# Reviewing a minibinder for an Actinomycetes MarR regulatory protein

MarR target, possibly a single domain of the protein: MLVRWFTRSDVRRRMLADRDPALSATDAWLLGRITDAGPLRLSELADWQEVDRSTMSTEIRRLEALGLVSRATDPRDGRAVLVKATRTGAARHRRTKRTARTVYAALLADWSEEDLRQAAHVAARLVETFERRSSGGGAE

Starting minibinder, 80 residues: SDDSEERQIPILIALIVLILVLEIEKSGDSDSEEVQKMIDDLMTILEHLRSDIESGGGGSSIAKLVKFLFRFLEKKLRKN

This is the structural model for those sequences.
């Protein structure tokens, strides 16, 4: 029902139109984080993604091979590796970000102002429930 | 207002993705090619949501939910 709607809807087509076929969803996820929050230490990125350092290093090596990120020694701590988006990587992320906002608005375009306000109220209450349970990892 | 809508739209989309994930789990057909493509598409949507939500401040409960869903789906994705 909702799965069928998503697979056949114009929403999916629009949202994925800027998708780079050479870039996996995980690659795009990491590139986006590095672009938005970088430069970041490799250890900080691994902690954020909740993976070990060797796993993150392998994933960053793939992005580096694509020319989307680069590594450098942290000038504050010569044993630390900083990861930053290249100009190409940042531009690619920025392009997909602009498209996403348009698609999100189109998804809900038929919703009245009152419907959006009511749904937002319910969503806020749901988020508060998750926050009360977040120490237990409640979304698992 | 337009400002309220922009802040709330990513929240609503994240909840829609949550419902889709639950429907996939309920179906029990996580290994099919169609479901694997769906998982990959949902992960792409979650990256767009992460970027929008974190632009607005980061560290919110909804940002944590988006990251959880992404990582959950990543574990469901088959490796070649």
């Amino acid at each position: 029902m909702l799965v069928r709607w998503f697979t056949r809807s114009d929403v999916r087509r629009r949202m994925l139109a800027d998708r780079d076929p050479a870039l996996s969803a995980t690659d795009a996820w990491l590139l986006g984080r590095i672009t938005d929050a970088g430069p970041l230490r490799l250890s900080e990125l691994a902690d954020w993604q909740e993976v070990d350092r060797s796993t993150m290093s392998t994933e960053i090596r793939r992005l580096e091979a694509l020319g989307l990120v680069s590594r450098a020694t942290d000038p504050r701590d010569g044993r630390a590796v900083l990861v930053k988006a290249t100009r190409t990587g940042a531009a690619r992320h920025r392009r997909t970000k602009r498209t996403a906002r348009t698609v999100y608005a189109a998804l809900l375009a038929d919703w009245s102002e009152e419907d959006l306000r009511q749904a937002a109220h319910v969503a806020a209450r749901l988020v508060e429930t998750f926050e009360r349970r977040s120490s237990g990892g409640g979304a698992e | 207002s337009d400002d309220s809508e922009e802040r709330q739209i990513p929240i609503l989309i994240a909840l829609i993705v949550l419902i889709l994930v639950l429907e996939i789990e309920k179906s029990g057909d996580s290994d099919s090619e169609e479901v694997q493509k769906m998982i990959d598409d949902l992960m792409t949507i979650l990256e767009h949501l992460r970027s929008d939500i974190e632009s607005g401040g980061g560290g919110s409960s909804i940002a944590k939910l988006v990251k959880f869903l992404f990582r959950f789906l990543e574990k469901k994705l088959r490796k070649n």

The site is mostly helical. Binder helix 1 lies against hydrophobic target residues including L2, F6, Y104, L108 and A123. Helix 2 shares target F6 and Y104 and forms salt bridges with R12, R19, R33 and D36. Helix 3 meets target T26, W29, W48 and V127.

All structures and binding changes are computed, reflecting how a prediction model judges each variant's interface, and none is measured.

## 1. E54D and E74T

Binder E54 forms a salt bridge with target R33, while E74 hydrogen-bonds to target T26 near the like-charged E59. The pair is predicted to impair binding. D54 keeps the bridge, but T74 has no steady contact, so lost reach at 74 may be the cost.

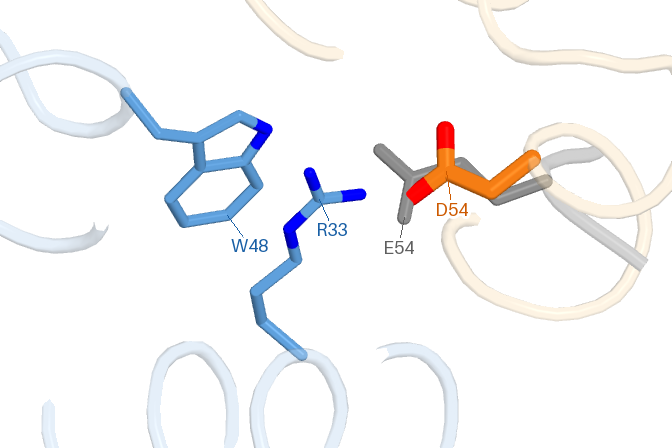
E54D, with the old side chain in gray, the new one in orange, and target R33 and W48 in blue. Here and below, any dashes link polar atoms that lie close in one sampled model; a bond that most other predictions lack is treated as absent in the text.

## 2. I19V and L20F

Binder I19 touches target L2, and L20 rests against L2, V3 and F6. These mutations are expected to hurt. V19 still reaches L2, while F20 trades target V3 for W5, and binder L42 loses target F6. The larger ring may disturb the packing of this patch.

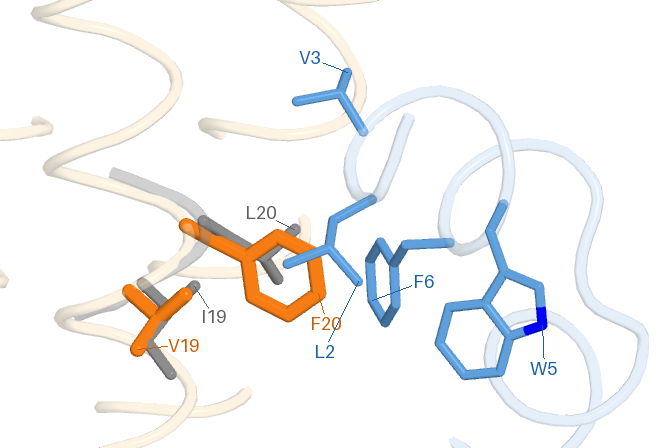
L20F and I19V beside target L2, V3, W5 and F6.

## 3. H48I, R50Y and F70Y

Binder H48 contacts target A100 and Y104. R50 pairs with target D36 and touches W29, G32 and W48, while F70 covers target A25, T26 and W29. Predicted binding is greatly impaired.

I48 leaves Y104, Y50 loses D36 and G32 but hydrogen-bonds to W48, and Y70 only grazes the target. The damage cannot be assigned to any one of these losses.

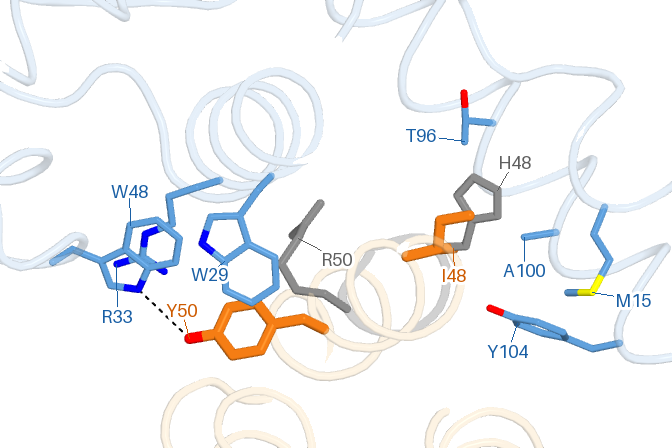
R50Y and H48I among target W29, W48, T96, A100 and Y104.

## 4. D40Y and E74D

Binder D40 pairs with target R19, and E74 bonds to target T26. The model predicts that the changes hurt binding. Y40 replaces the salt bridge with packing around target R19, S24 and A25 and a bond to the A25 backbone. D74 hardly reaches T26, again suggesting that length matters there.

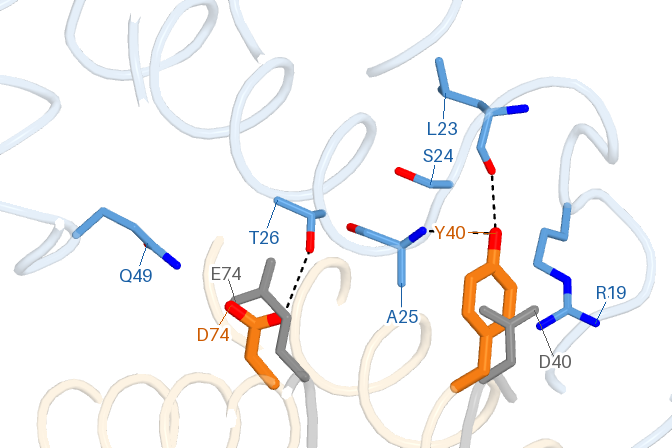
D40Y and E74D with target R19, S24, A25, T26 and Q49.

## 5. E47D and H48E

Binder E47 lies against target A28 and W29, and H48 against A100 and Y104. This variant is expected to hurt binding badly. D47 keeps only W29, and E48 only A100. As in trial 3, position 48 loses Y104, and a carboxylate is probably costly to bury on this nonpolar surface.

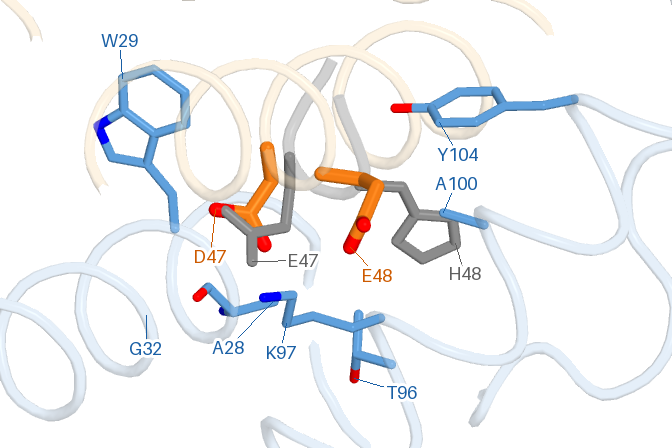
H48E and E47D near target A28, W29, A100 and Y104.

## 6. S61R and R71W

Binder S61 touches target E131. R71 forms a salt bridge with target E50 and bonds to the backbone of Q49 and E50. Together the mutations are predicted to impair binding. R61 gains a salt bridge with E131, but W71 finds no stable partner. Helix 2 also loses links to target R19 and Y104, so the cause may extend beyond the mutated sites.

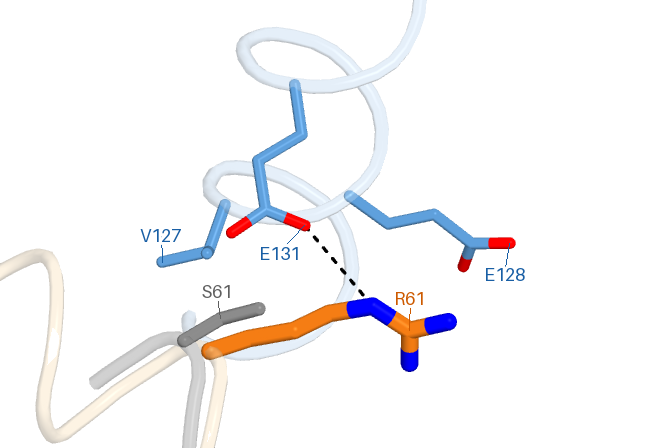
S61R against target V127, E128 and E131.

## 7. E47A and D52L

Binder E47 contacts target A28 and W29, and D52 touches Y104, neither forming a salt bridge. The pair is predicted to improve binding, and both mutations enter the current lead.

A47 keeps the same neighbours, while L52 spreads across target A100, R101 and Y104. Nonpolar side chains probably suit these surfaces because they avoid the cost of stripping water from unpaired acids. Either mutation could supply the gain.

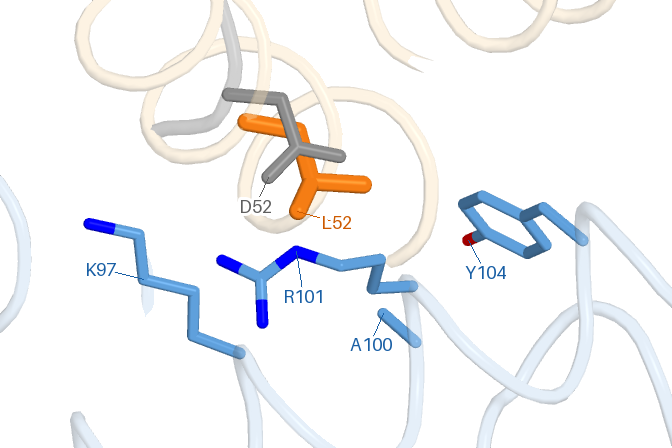
D52L beside target K97, A100, R101 and Y104.

## 8. L15Q and E74P

In the current lead, L15 touches target A123, and E74 sits near target E59. The expected harm to binding is large. The model cannot place this variant reliably, so its contacts are unknown. Proline may disrupt helix 3, and glutamine brings a polar group to a hydrophobic face.

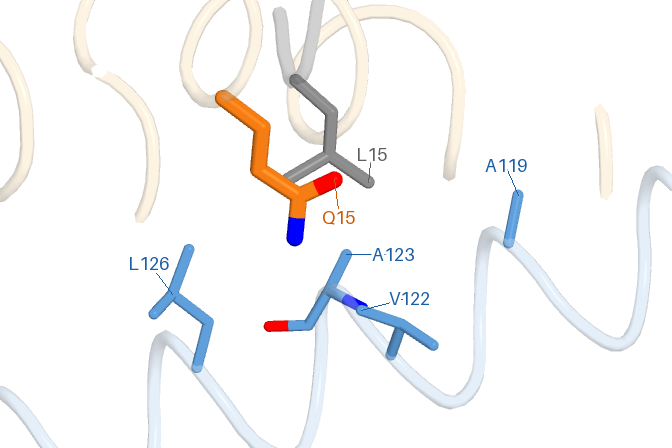
L15Q, overlaid on the earlier design's pose, with target A119, V122, A123 and L126.

## 9. E5R, Q8R and I13F

Binder E5 sits near the like-charged target E113. Q8 touches target L116 and A120, and I13 meets M15, Y104 and L108. The combination is expected to help, and all three mutations join the current lead.

R5 bonds to the target backbone at L108 and W111 and lies against E113 and L116. R8 adds target R117 despite their shared charge, and F13 adds L107. Relief of repulsion at 5 and fuller packing are both plausible contributors.

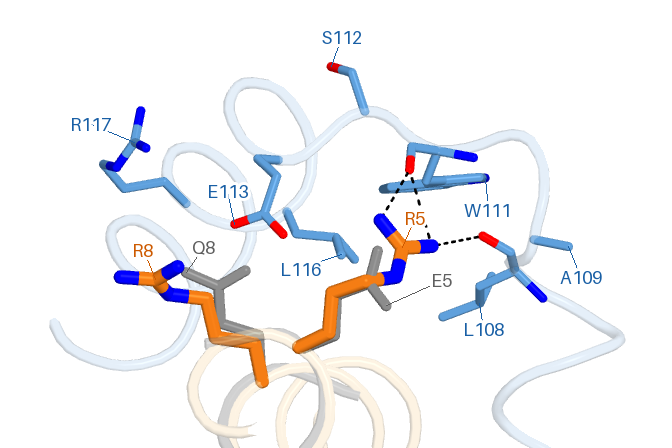
E5R and Q8R with target L108, W111, E113, L116 and R117.

## 10. I45L, L52S and F68H

Binder I45 contacts target F6, M15 and L16, L52 covers A100, R101 and Y104, and F68 touches F130. These changes are predicted to impair binding severely. L45 shifts to M15 and Y104, while S52 and H68 make no lasting contact. Binder H48 also loses Y104. Thinner hydrophobic packing in several places is the likely cause.

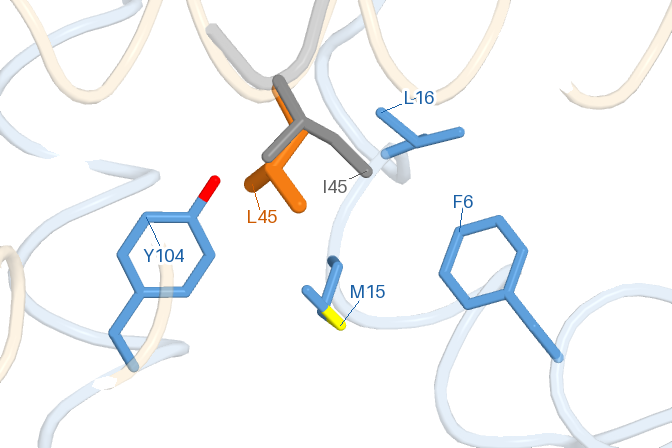
I45L among target F6, M15, L16 and Y104.

## 11. I16L and R50Y

Binder I16 grazes target L2. R50 pairs with target D36, bonds to the G32 backbone and touches W29, R33 and W48. Predicted binding is about the same, so the current lead stays.

L16 remains peripheral in the binder. Y50 keeps both tryptophans and hydrogen-bonds to W48, perhaps offsetting the lost salt bridge. This suggests that the drop in trial 3 involves H48I or F70Y, although the background differs.

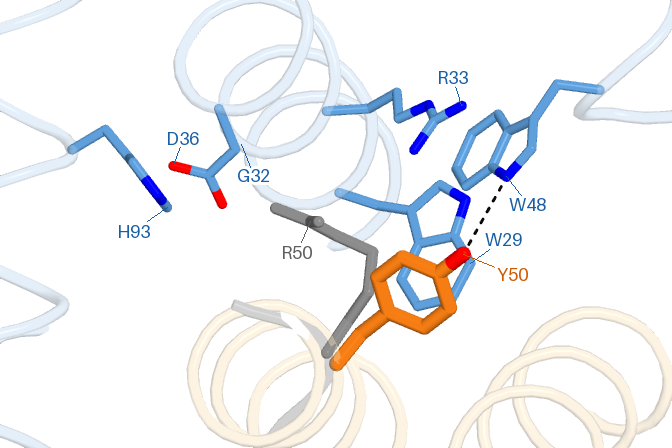
R50Y with target W29, G32, R33, D36 and W48.

## 12. L15A, M38K and R71I

Binder L15 touches target A123, M38 meets V3, F6 and T7, and R71 now simply rests against E50. The set is expected to neither help nor hurt, and is not kept. A15 retains A123, K38 retains V3 and T7, and I71 contacts Q49 and E50. Preserving most of the packing seems sufficient here.

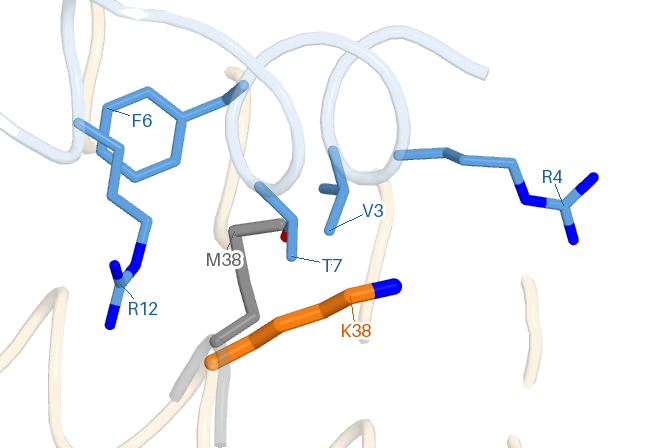
M38K near target V3, F6 and T7.

## 13. L49Q and F68L

Binder L49 leans on target Y104, and F68 on target F130. The prediction is impaired binding. Q49 still touches Y104, but L68 only brushes F130, which binder L65 also loses. A more polar neighbour for Y104, poorer coverage of F130, or both may be responsible.

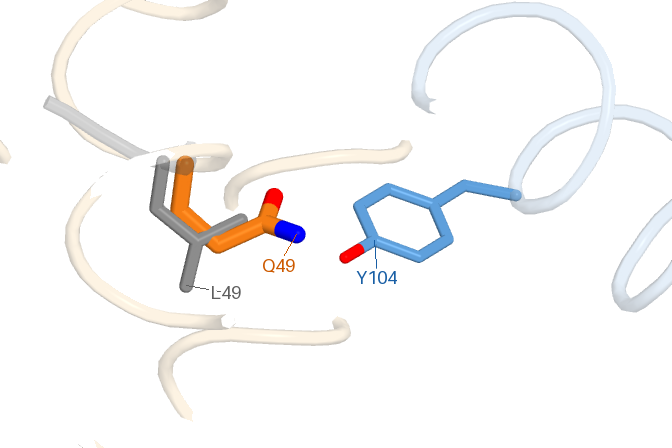
L49Q beside target Y104.

## 14. L42F, R50I and E74L

Binder L42 touches target F6, R50 spans the patch around W29, D36 and W48, and E74 bonds to T26. The three mutations are expected to hurt greatly. F42 keeps F6, while I50 and L74 each touch only W29. Unlike tyrosine, isoleucine at 50 offers no replacement hydrogen bond and misses W48, which may compound the loss at T26.

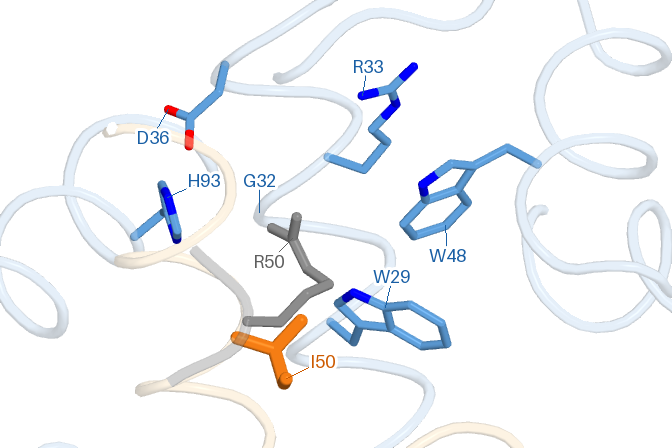
R50I with target W29, G32, R33, D36 and W48.

## 15. R5N, D40R and R71K

Binder R5 bonds to the backbone of target L108 and W111, D40 pairs with R19, and R71 touches E50. Little change in binding is predicted, and the current lead stands.

N5 and R40 make only glancing contact, while K71 bonds to the target Q49 backbone. The contacts do not readily explain this tolerance, which cautions against crediting R5 alone for trial 9.

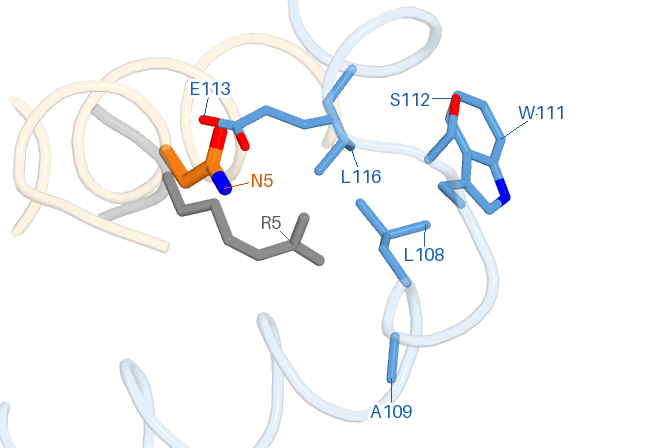
R5N near target L108, W111, E113 and L116.

## 16. K37E and K67R

Binder K37 skims target R12. K67 lies along target W29 and W48 and bonds to the W48 backbone. Modelled binding is essentially unchanged, and neither mutation is kept. E37 has no steady partner, while R67 loses the bond but retains both tryptophans, suggesting that packing is this position's main role.

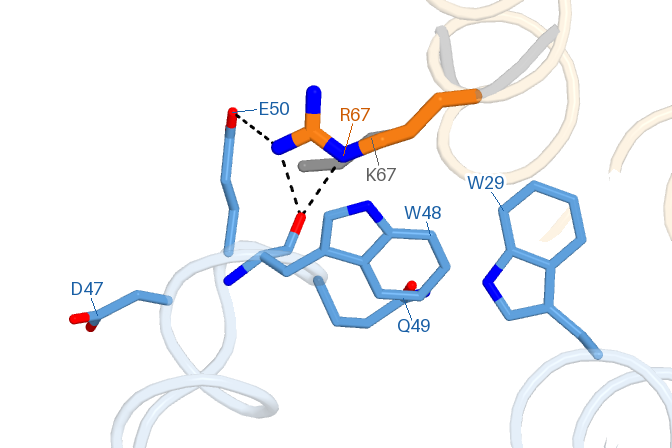
K67R beside target W29, W48 and Q49.

## The resulting design and what the target favors

The best design comes from trial 9 and carries E5R, Q8R, I13F, E47A and D52L. It is predicted to bind far better than the start, with a confidently modelled interface.

Final sequence: SDDSRERRIPILFALIVLILVLEIEKSGDSDSEEVQKMIDDLMTILAHLRSLIESGGGGSSIAKLVKFLFRFLEKKLRKN

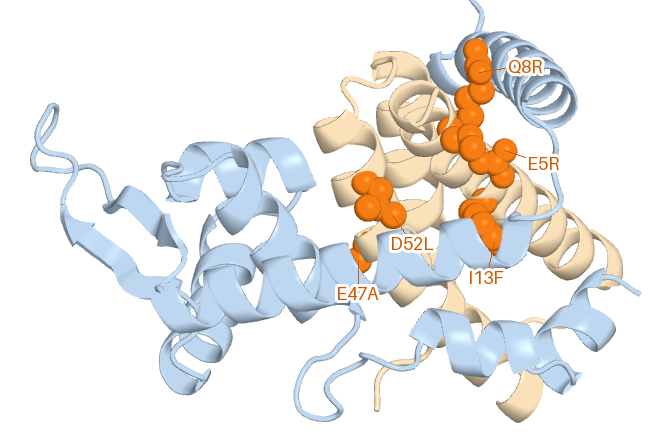
The final complex, with the target in pale blue, the binder in pale orange and side chains that differ from the start as orange spheres.

The predictions favor nonpolar coverage around target Y104, supplied by binder I9, F13, L49 and L52, with H48 alongside. They also favor alanine at binder 47, aliphatic L20 and I45 against target F6, and aromatic F68 and F70 against target F130 and W29, respectively. Because the mutations come in groups, these individual preferences are inferences.

Binder position 50 appears to need a large side chain that reaches both target tryptophans and can hydrogen-bond, as arginine and tyrosine do. Glutamate is the safest choice at 74, since every variant replacing it is predicted to hurt. Binder positions 5, 37, 38, 40, 67 and 71 tolerate at least some substitution. The predictions argue against unpaired acids or other new polar groups near target Y104, shorter side chains at 74, and proline within helix 3.